Variants of an antibody Fv against the XisI protein

The target is the XisI protein from Cyanobacteriota: MDKLTQYREAVQKLLSQYASDDHSDDQVEVQLIFDVDRDHYQWMNVGWQGFDRVYRCIIHIDIKDGKIWIQQNLTDQNPAEELIKMGVAREDIVLGLQPPYKRPYTDYGVA

The starting Fv, with VH and VL each numbered sequentially, is: VH: EVTLKESGPALVKPTQTLTLTCTFSGFSLRYTNVNVGWIRQPPGKALEWLANIEAGNLKVYNPSLKNRLTISKDTSKNQVVLTMTNMDPVDTATYYCARLGDDEFSVWGQGTMVTVSS VL: DIQMTQSPSSLSASVGDRVTITCLASEDISNKLAWYQQKPGKAPKLLIYAADKLESGVPSRFSGSGSGTDYTLTISSLQPEDFATYYCQQALTLSLTFGGGTKVEIK

Predicted complex (target, then binder):
Amino acid sequence: MDKLTQYREAVQKLLSQYASDDHSDDQVEVQLIFDVDRDHYQWMNVGWQGFDRVYRCIIHIDIKDGKIWIQQNLTDQNPAEELIKMGVAREDIVLGLQPPYKRPYTDYGVA
Amino acid sequence: EVTLKESGPALVKPTQTLTLTCTFSGFSLRYTNVNVGWIRQPPGKALEWLANIEAGNLKVYNPSLKNRLTISKDTSKNQVVLTMTNMDPVDTATYYCARLGDDEFSVWGQGTMVTVSS
Amino acid sequence: DIQMTQSPSSLSASVGDRVTITCLASEDISNKLAWYQQKPGKAPKLLIYAADKLESGVPSRFSGSGSGTDYTLTISSLQPEDFATYYCQQALTLSLTFGGGTKVEIK
């Protein structure tokens, strides 16, 4: 199995597991949006809590140039470390939430 | 308005583990990218940074204390929790939590004094 | 780790004086520097961020300047309520560092 196929499978498996473990309000839907052709992977919450609109990206992961970019994580989980446990190389993970000048200090990739 | 309040024991014996909580009011930690840090100040001494929990659940520790510190977020209780093991009298200090903006601690709690003595 | 050397450690000045406090970083911190004021028994209060940007609600007599490794907090006309200890803090690295503090006493 080539690295890109492995990384796509790891990301989809991780997000599917996280979303199945999340217990949202029954008026809030968990949506997994996987664009495998362009390598954009999202967990969205969509719905209402009383009078408040819920439209929120909980986790957003991209695969770009052979690297996994964590663009958003609003959970108490650590997707980067979970991906490493699944066999992703640490240098192939970029914390996109961190500005470029801080990425060398994260001990992950810098892309 | 966002406010933070530290809570925990005022007195700890040497070797015990200190657990401090930082409770947010006026703001929900659930599904937000709020960065939170802990800073301490021994009586009459300078501020010392301890740990941050940052966007994406990134945890960063003062290297000199890394093996003694654990920081976590409990969004169900709207709290950030700091645990510090193997307390010693030199760890006597006021402990602050603070919200980290881009690069600055913009909102501070009032602080909680922790005395470590036998 | 980036070391922050703050000077002087203390000073005395009269109301109306121009006061300068310096903070020297062990390496270039690219203006990732904050200044805090702390009064006895109180939590620190943010004054300046990004080296030269004034926090909302802070009097305009406070200003920050500098670049690279050398940074300065200036109080243009010292007031009685400015009696406090001042700290700098670098934020270039994830491992944050405070200066040793400068105690300002008013005669």

All structures and binding outcomes described here are computational predictions, and none has been measured.

Variant 1. With VH L29I in place, the binder is predicted to match its parent, the starting Fv. Neither leucine nor isoleucine at this CDR-H1 position makes a consistent contact with the target, so exchanging two similar hydrophobic side chains probably leaves the interface alone. The parent is kept.

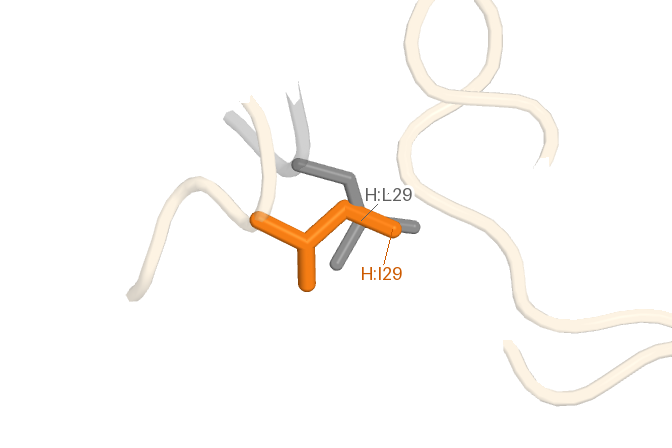
VH L29I, with the old side chain gray and the new one orange; target residues, blue in close-ups, are too distant to appear here. Throughout, dashed lines are the polar contacts of just the one model drawn; the text goes by what most predictions agree on, which may be fewer bonds.

Variant 2. The VH N33L + VL T93L variant shows poorer predicted binding and is set aside. In CDR-H1, Asn33 hydrogen-bonds to target Gln72, whereas leucine, which has no polar side-chain group, rests against target Leu74. VH Tyr31 gains a backbone hydrogen bond to target Arg56 but loses contact with Ile58 and Leu74, and VH Gly56 loses its backbone bond to target Asn73. Position 93 in CDR-L3 touches target Tyr105 either way. The contacts point toward the VH mutation as the cause, without proving it.

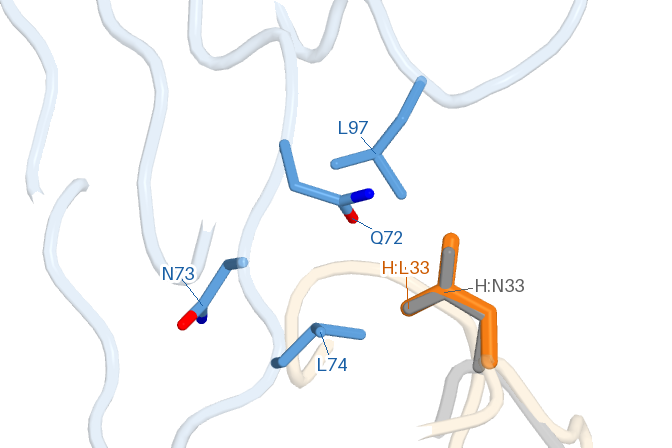
VH N33L with target Gln72, Asn73, Leu74 and Leu97.

Variant 3. Within the binder, the VH N33F + VH N57T change decreases predicted affinity. Phe33 also trades the bond to target Gln72 for contact with Leu74, and VH Tyr31 shifts its contacts as before. In CDR-H2, Asn57 bonds to the backbone of target Asp76 and Gln77, while Thr57 bonds to target Asn73 and the backbone of Thr75 and Gln77. Since threonine still finds polar partners, the disturbance in CDR-H1 is the likelier cost. The parent stays.

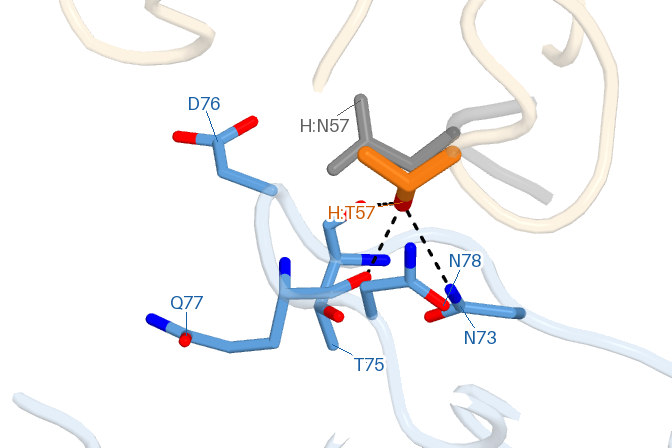
VH N57T with target Asn73, Thr75, Asp76 and Gln77.

Variant 4. For the VH E54L variant, the prediction is that it binds the target far better. This CDR-H2 position only grazes target Gln98 with either side chain. The new contacts appear in CDR-L3, where VL Ala91 makes a backbone hydrogen bond to target Lys102 and VL Leu92 meets target Tyr105. A charged group is costly to shield from water without a partner, so removing the glutamate may let the Fv settle more closely. This variant becomes the parent.

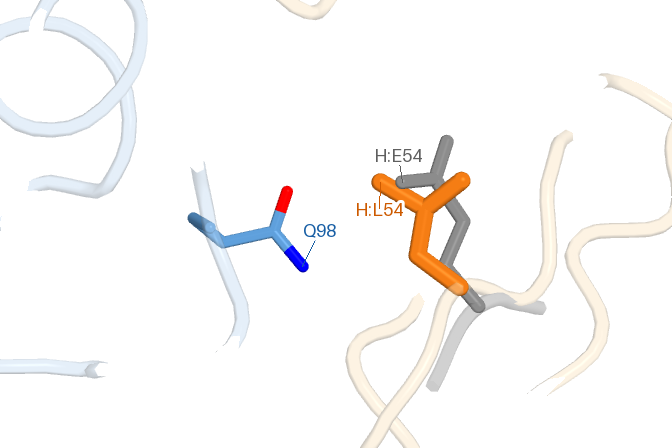
VH E54L beside target Gln98.

Variant 5. With VL L94E + VL L96Y in place, the binder is predicted to fall far short of the parent. In CDR-L3, Leu94 lies against target Lys102, Tyr105 and Thr106, but glutamate keeps only Tyr105. Tyr96 adds a hydrogen bond to target Lys102 where Leu96 had no stable contact. That bond may be too little to repay putting a charge where leucine fitted, though the bulky tyrosine could carry its own cost. Both mutations are dropped.

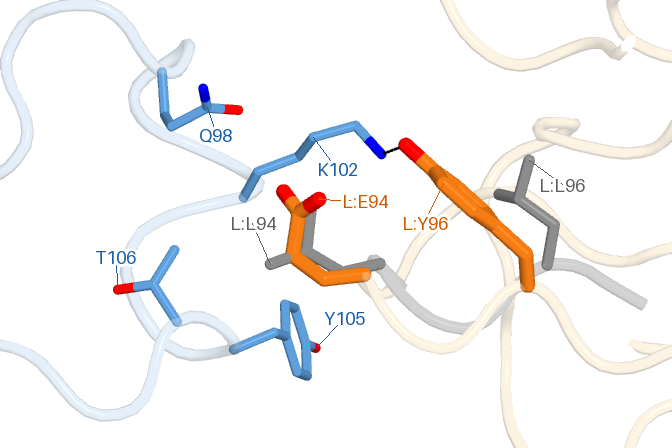
VL L94E + VL L96Y with target Gln98, Lys102, Tyr105 and Thr106.

Variant 6. The VH N33F + VH A55D variant shows much poorer predicted binding. In this parent, Asn33 bonds to target Gln72 and the Asn73 backbone and touches Leu97, whereas Phe33 merely brushes target Arg56 and Leu74. In CDR-H2, Asp55 keeps alanine's contact with target Leu97 and adds a backbone bond to Gln98. VH Tyr31 and Asp103 gain contacts too, but the lost asparagine bonds, or a new charge beside a leucine, may outweigh them. The parent is retained.

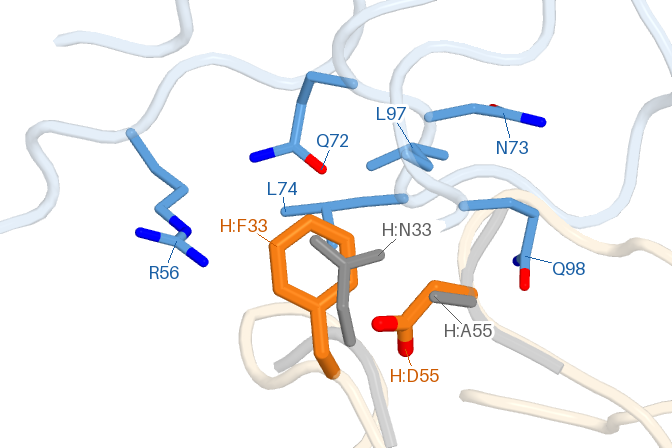
VH N33F + VH A55D with target Arg56, Gln72, Asn73, Leu74, Leu97 and Gln98.

Variant 7. The VH L54F change leaves predicted affinity essentially unaltered. Like leucine, phenylalanine makes only glancing contact with target Gln98. This suggests that the earlier gain at this position comes from removing glutamate more than from leucine's particular shape. VH Leu54 stays.

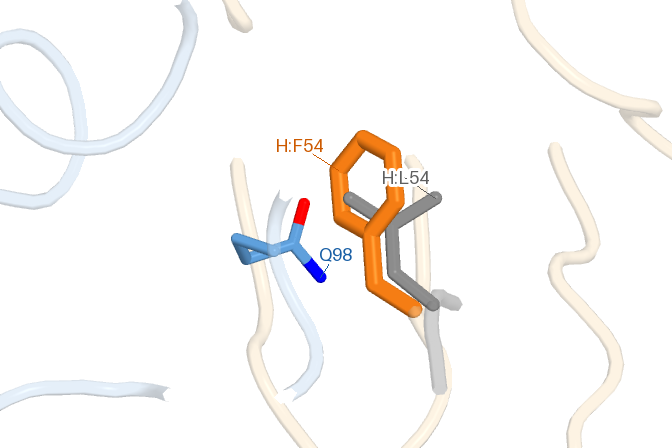
VH L54F beside target Gln98.

Variant 8. For the VH N33L + VL K32D variant, the prediction is that it binds about as well as the parent. Leu33 gives up asparagine's hydrogen bonds but nestles against target Gln72, Leu74 and Leu97. In CDR-L1, Lys32 leans on target Tyr101, while Asp32 forms a salt bridge with target Lys102. VH Tyr31 and Thr75 gain backbone bonds, but VH Asp74 approaches the like-charged target Asp76. Gains and losses may cancel, and neither mutation is kept.

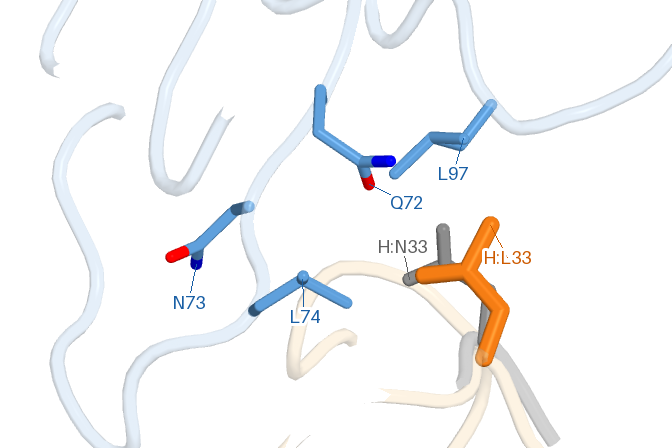
VH N33L with target Gln72, Asn73, Leu74 and Leu97.

Variant 9. With VH G56L + VH D103L in place, the binder is predicted to underperform the parent by a wide margin. Gly56 in CDR-H2 makes a backbone bond to target Asn73, and Asp103 in CDR-H3 makes a hydrogen bond to target Tyr101 and a salt bridge with Lys102. The variant cannot be placed reliably on the target, so its contacts are unknown. Crowding at the glycine site and loss of the charge pair are both plausible causes. The parent stays.

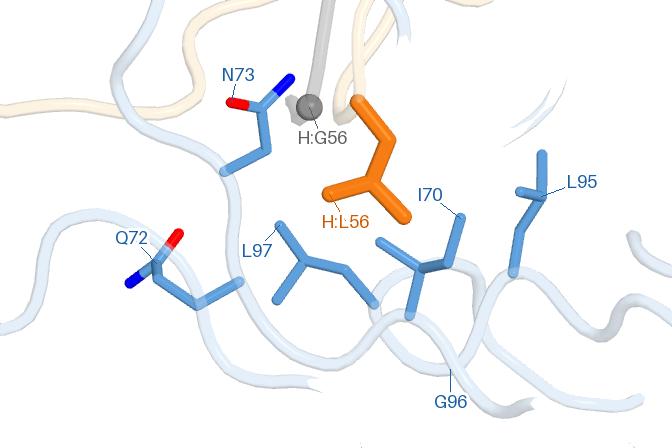
VH G56L with target Ile70, Gln72, Asn73 and Leu97.

Variant 10. The VH L54P + VL L94V variant shows much poorer predicted binding and is discarded. The shorter Val94 reaches target Tyr105 but no longer Lys102 or Thr106. Pro54 still skims target Gln98, while nearby VH Leu58 loses its contact with that residue. Proline restricts the backbone and may distort CDR-H2, so either mutation could be responsible.

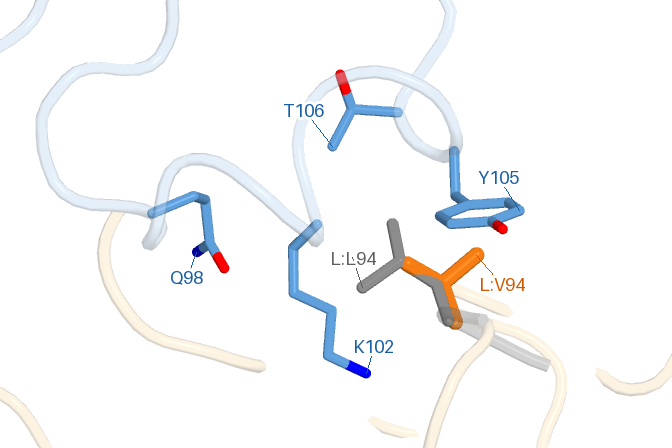
VL L94V with target Gln98, Lys102, Tyr105 and Thr106.

Variant 11. Within the binder, the VH N57F + VL A91L change does not appreciably alter predicted affinity. Phe57 replaces asparagine's hydrogen bonds with packing along target Asp76, Gln77 and Asn78. Leu91 keeps the backbone bond to target Lys102, but VH Asp103 loses both its hydrogen bond and its salt bridge. The broad aromatic contact may make up for the missing polar ones. The parent is unchanged.

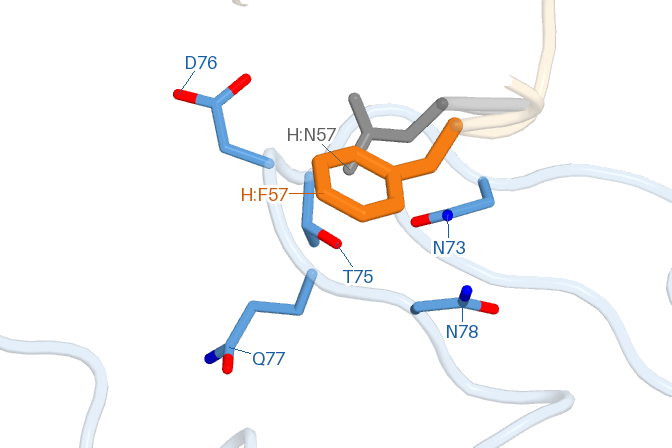
VH N57F with target Asp76, Gln77 and Asn78.

Variant 12. The VH Y31Q + VH G56N variant is expected to bind the target worse. In CDR-H1, Gln31 rests on target Arg56 as tyrosine does. Asn56 exchanges glycine's bond to target Asn73 for one to the Ile70 backbone, and touches Ile70 and Leu97. Around target Asp76, VH Asn57 loses its packing, VH Thr75 gains contacts and VH Asp74 brings a like charge close. A side chain at VH position 56 may shift the loop unfavorably, or the tyrosine ring may be missed. Neither mutation is kept.

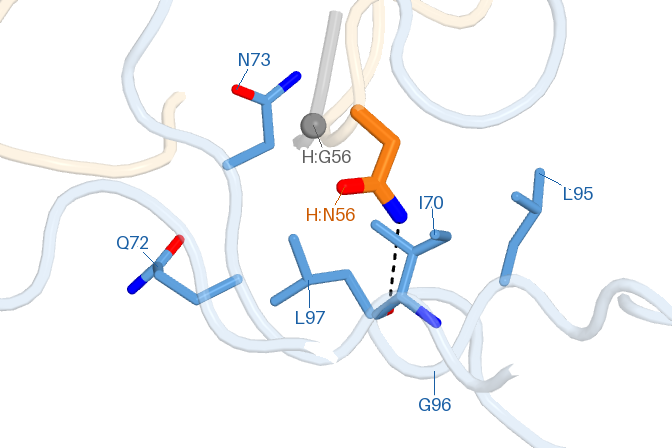
VH G56N with target Ile70, Gln72, Asn73 and Leu97.

Variant 13. With VH D103G + VL L94K in place, the binder is predicted to do far worse than the parent. Both original residues engage target Lys102, Asp103 by charge and Leu94 by packing. No trustworthy bound arrangement emerges for the variant, but removing a negative charge and adding a positive one near that lysine is likely to be unfavorable. The parent is retained.

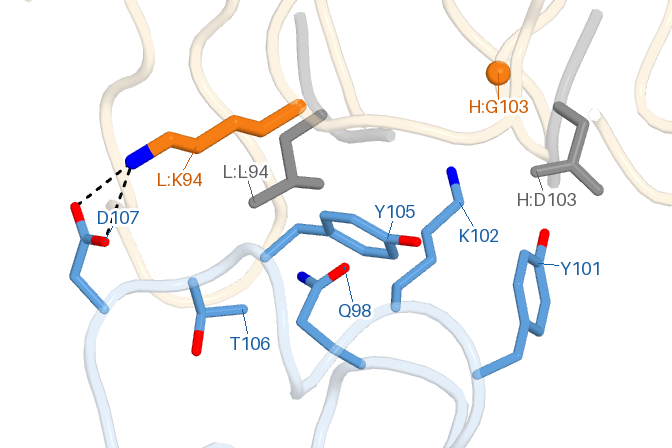
VH D103G + VL L94K with target Tyr101, Lys102, Tyr105 and Thr106.

Variant 14. The VH N33R variant shows poorer predicted binding. Arginine keeps the contact with target Leu97 and bonds to its backbone, but gives up the bonds to target Gln72 and Asn73. Because this mutation comes alone, it is the clearest sign that a short, neutral amide suits the site better than a long, charged side chain. VH Asn33 stays.

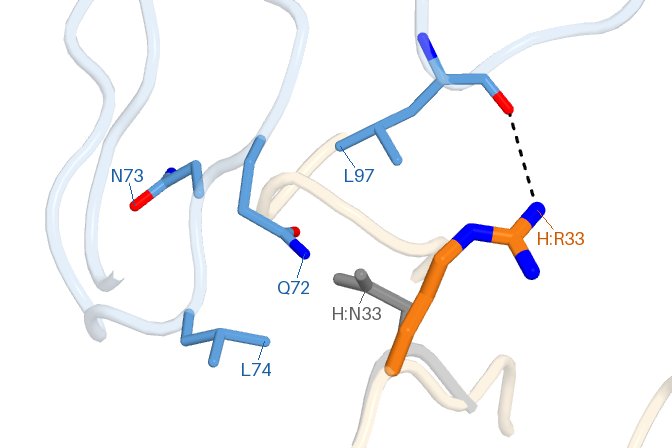
VH N33R with target Gln72, Asn73, Leu74 and Leu97.

Variant 15. Within the binder, the VH V34F + VL A91G change increases predicted affinity. Position 34 in CDR-H1 has no lasting target contact before or after, and Gly91 makes the same backbone bond to target Lys102 as alanine. The contacts do not explain the gain, which might reflect how the loops are supported or shaped. Both mutations pass into the new parent.

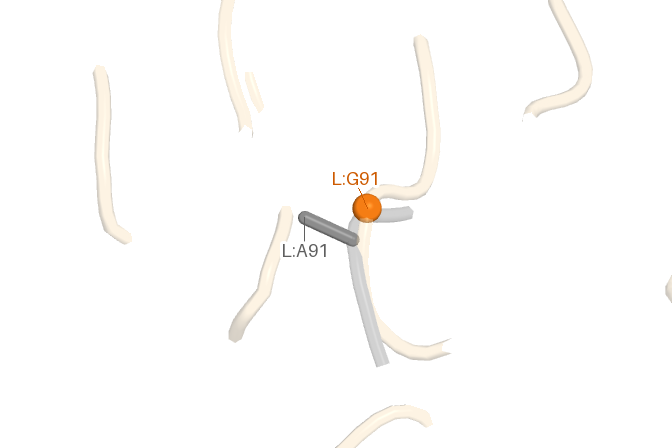
VL A91G, with no target residue near enough to be drawn.

Variant 16. For the VH D102S variant, the prediction is that binding stays about the same. Aspartate and serine at this CDR-H3 position both sit at the fringe of target Lys102. Unlike neighboring VH Asp103, Asp102 forms no salt bridge with it, which may be why its charge is dispensable. The parent is kept.

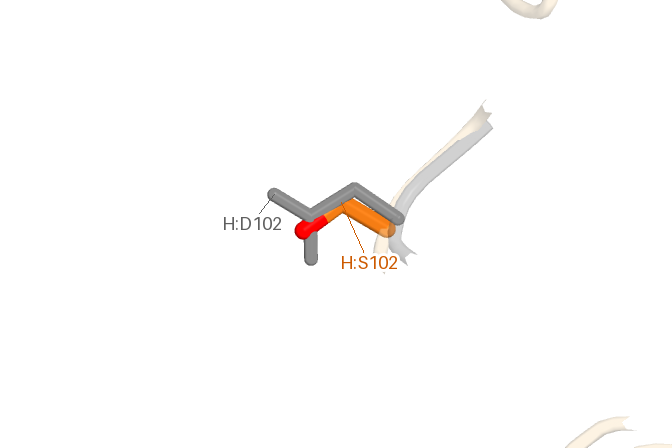
VH D102S, with no target residue near enough to be drawn.

Variant 17. With VH V36A + VH L58F in place, the binder is predicted to outperform the parent. In CDR-H2, Phe58 keeps leucine's contacts with target Leu95 and Gln98 and extends to Thr106 and Tyr108. Position 36 in CDR-H1 makes no consistent target contact in either form. The ring's wider reach is the natural explanation, although an internal effect of Ala36 cannot be excluded. Both mutations are carried forward.

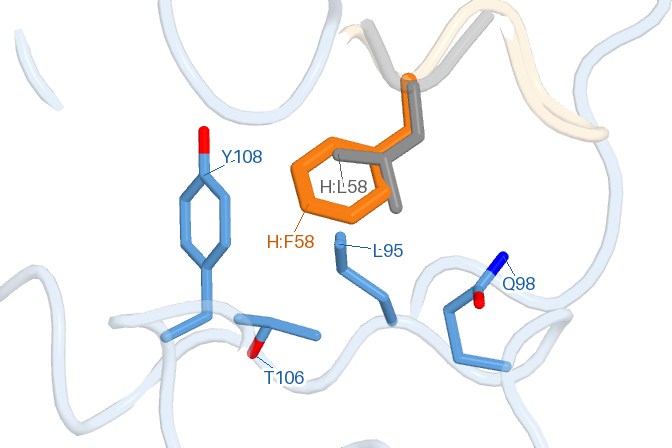
VH L58F with target Leu95, Gln98, Thr106 and Tyr108.

The best design overall carries VH V34F + VH V36A + VH E54L + VH L58F + VL A91G. It has a confidently modelled interface and is predicted to bind far better than the starting Fv.

Its sequence is: VH: EVTLKESGPALVKPTQTLTLTCTFSGFSLRYTNFNAGWIRQPPGKALEWLANILAGNFKVYNPSLKNRLTISKDTSKNQVVLTMTNMDPVDTATYYCARLGDDEFSVWGQGTMVTVSS VL: DIQMTQSPSSLSASVGDRVTITCLASEDISNKLAWYQQKPGKAPKLLIYAADKLESGVPSRFSGSGSGTDYTLTISSLQPEDFATYYCQQGLTLSLTFGGGTKVEIK

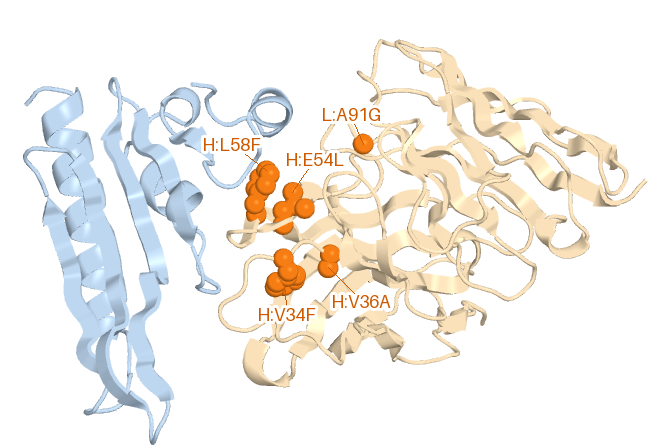
The final complex, with the target pale blue, the binder pale orange and the side chains that differ from the start shown as orange spheres.

Against the target's helical patch of Tyr101, Lys102, Tyr105 and Thr106, the predictions favor close packing beside a complementary charge. VL Leu92, Thr93 and Leu94 gather on target Tyr105, VL Lys32 rests on target Tyr101, and VH Asp103 and VL Gly91 engage target Lys102 through a salt bridge and a backbone bond, respectively. Every variant that replaces VL Leu94 or VH Asp103 fares far worse, although each carries a second mutation, and another variant loses the Asp103 contacts at no net cost.

In CDR-H2, the predictions favor leucine or phenylalanine over glutamate at VH position 54, the only gain traced to a single position. They also favor keeping VH Ala55 against target Leu97 and VH Gly56 beside target Asn73. VH position 57 can meet the target's Asp76 and Gln77 with asparagine's hydrogen bonds or, apparently, with aromatic packing. An aromatic ring at VH position 58 seems well suited to the surface formed by target Leu95, Gln98, Thr106 and Tyr108.

In CDR-H1, the favored design keeps Tyr31 against target Arg56 and Ile58. Asparagine remains the safest choice at VH position 33, although it is not among the final design's main contacts and leucine is tolerated in one pairing. The predictions argue against arginine there and against glutamate at VH position 54. On the weaker evidence of paired mutations, they also disfavor phenylalanine at VH position 33, proline at VH position 54, an added side chain at VH position 56, and a charged or shorter residue at VL position 94.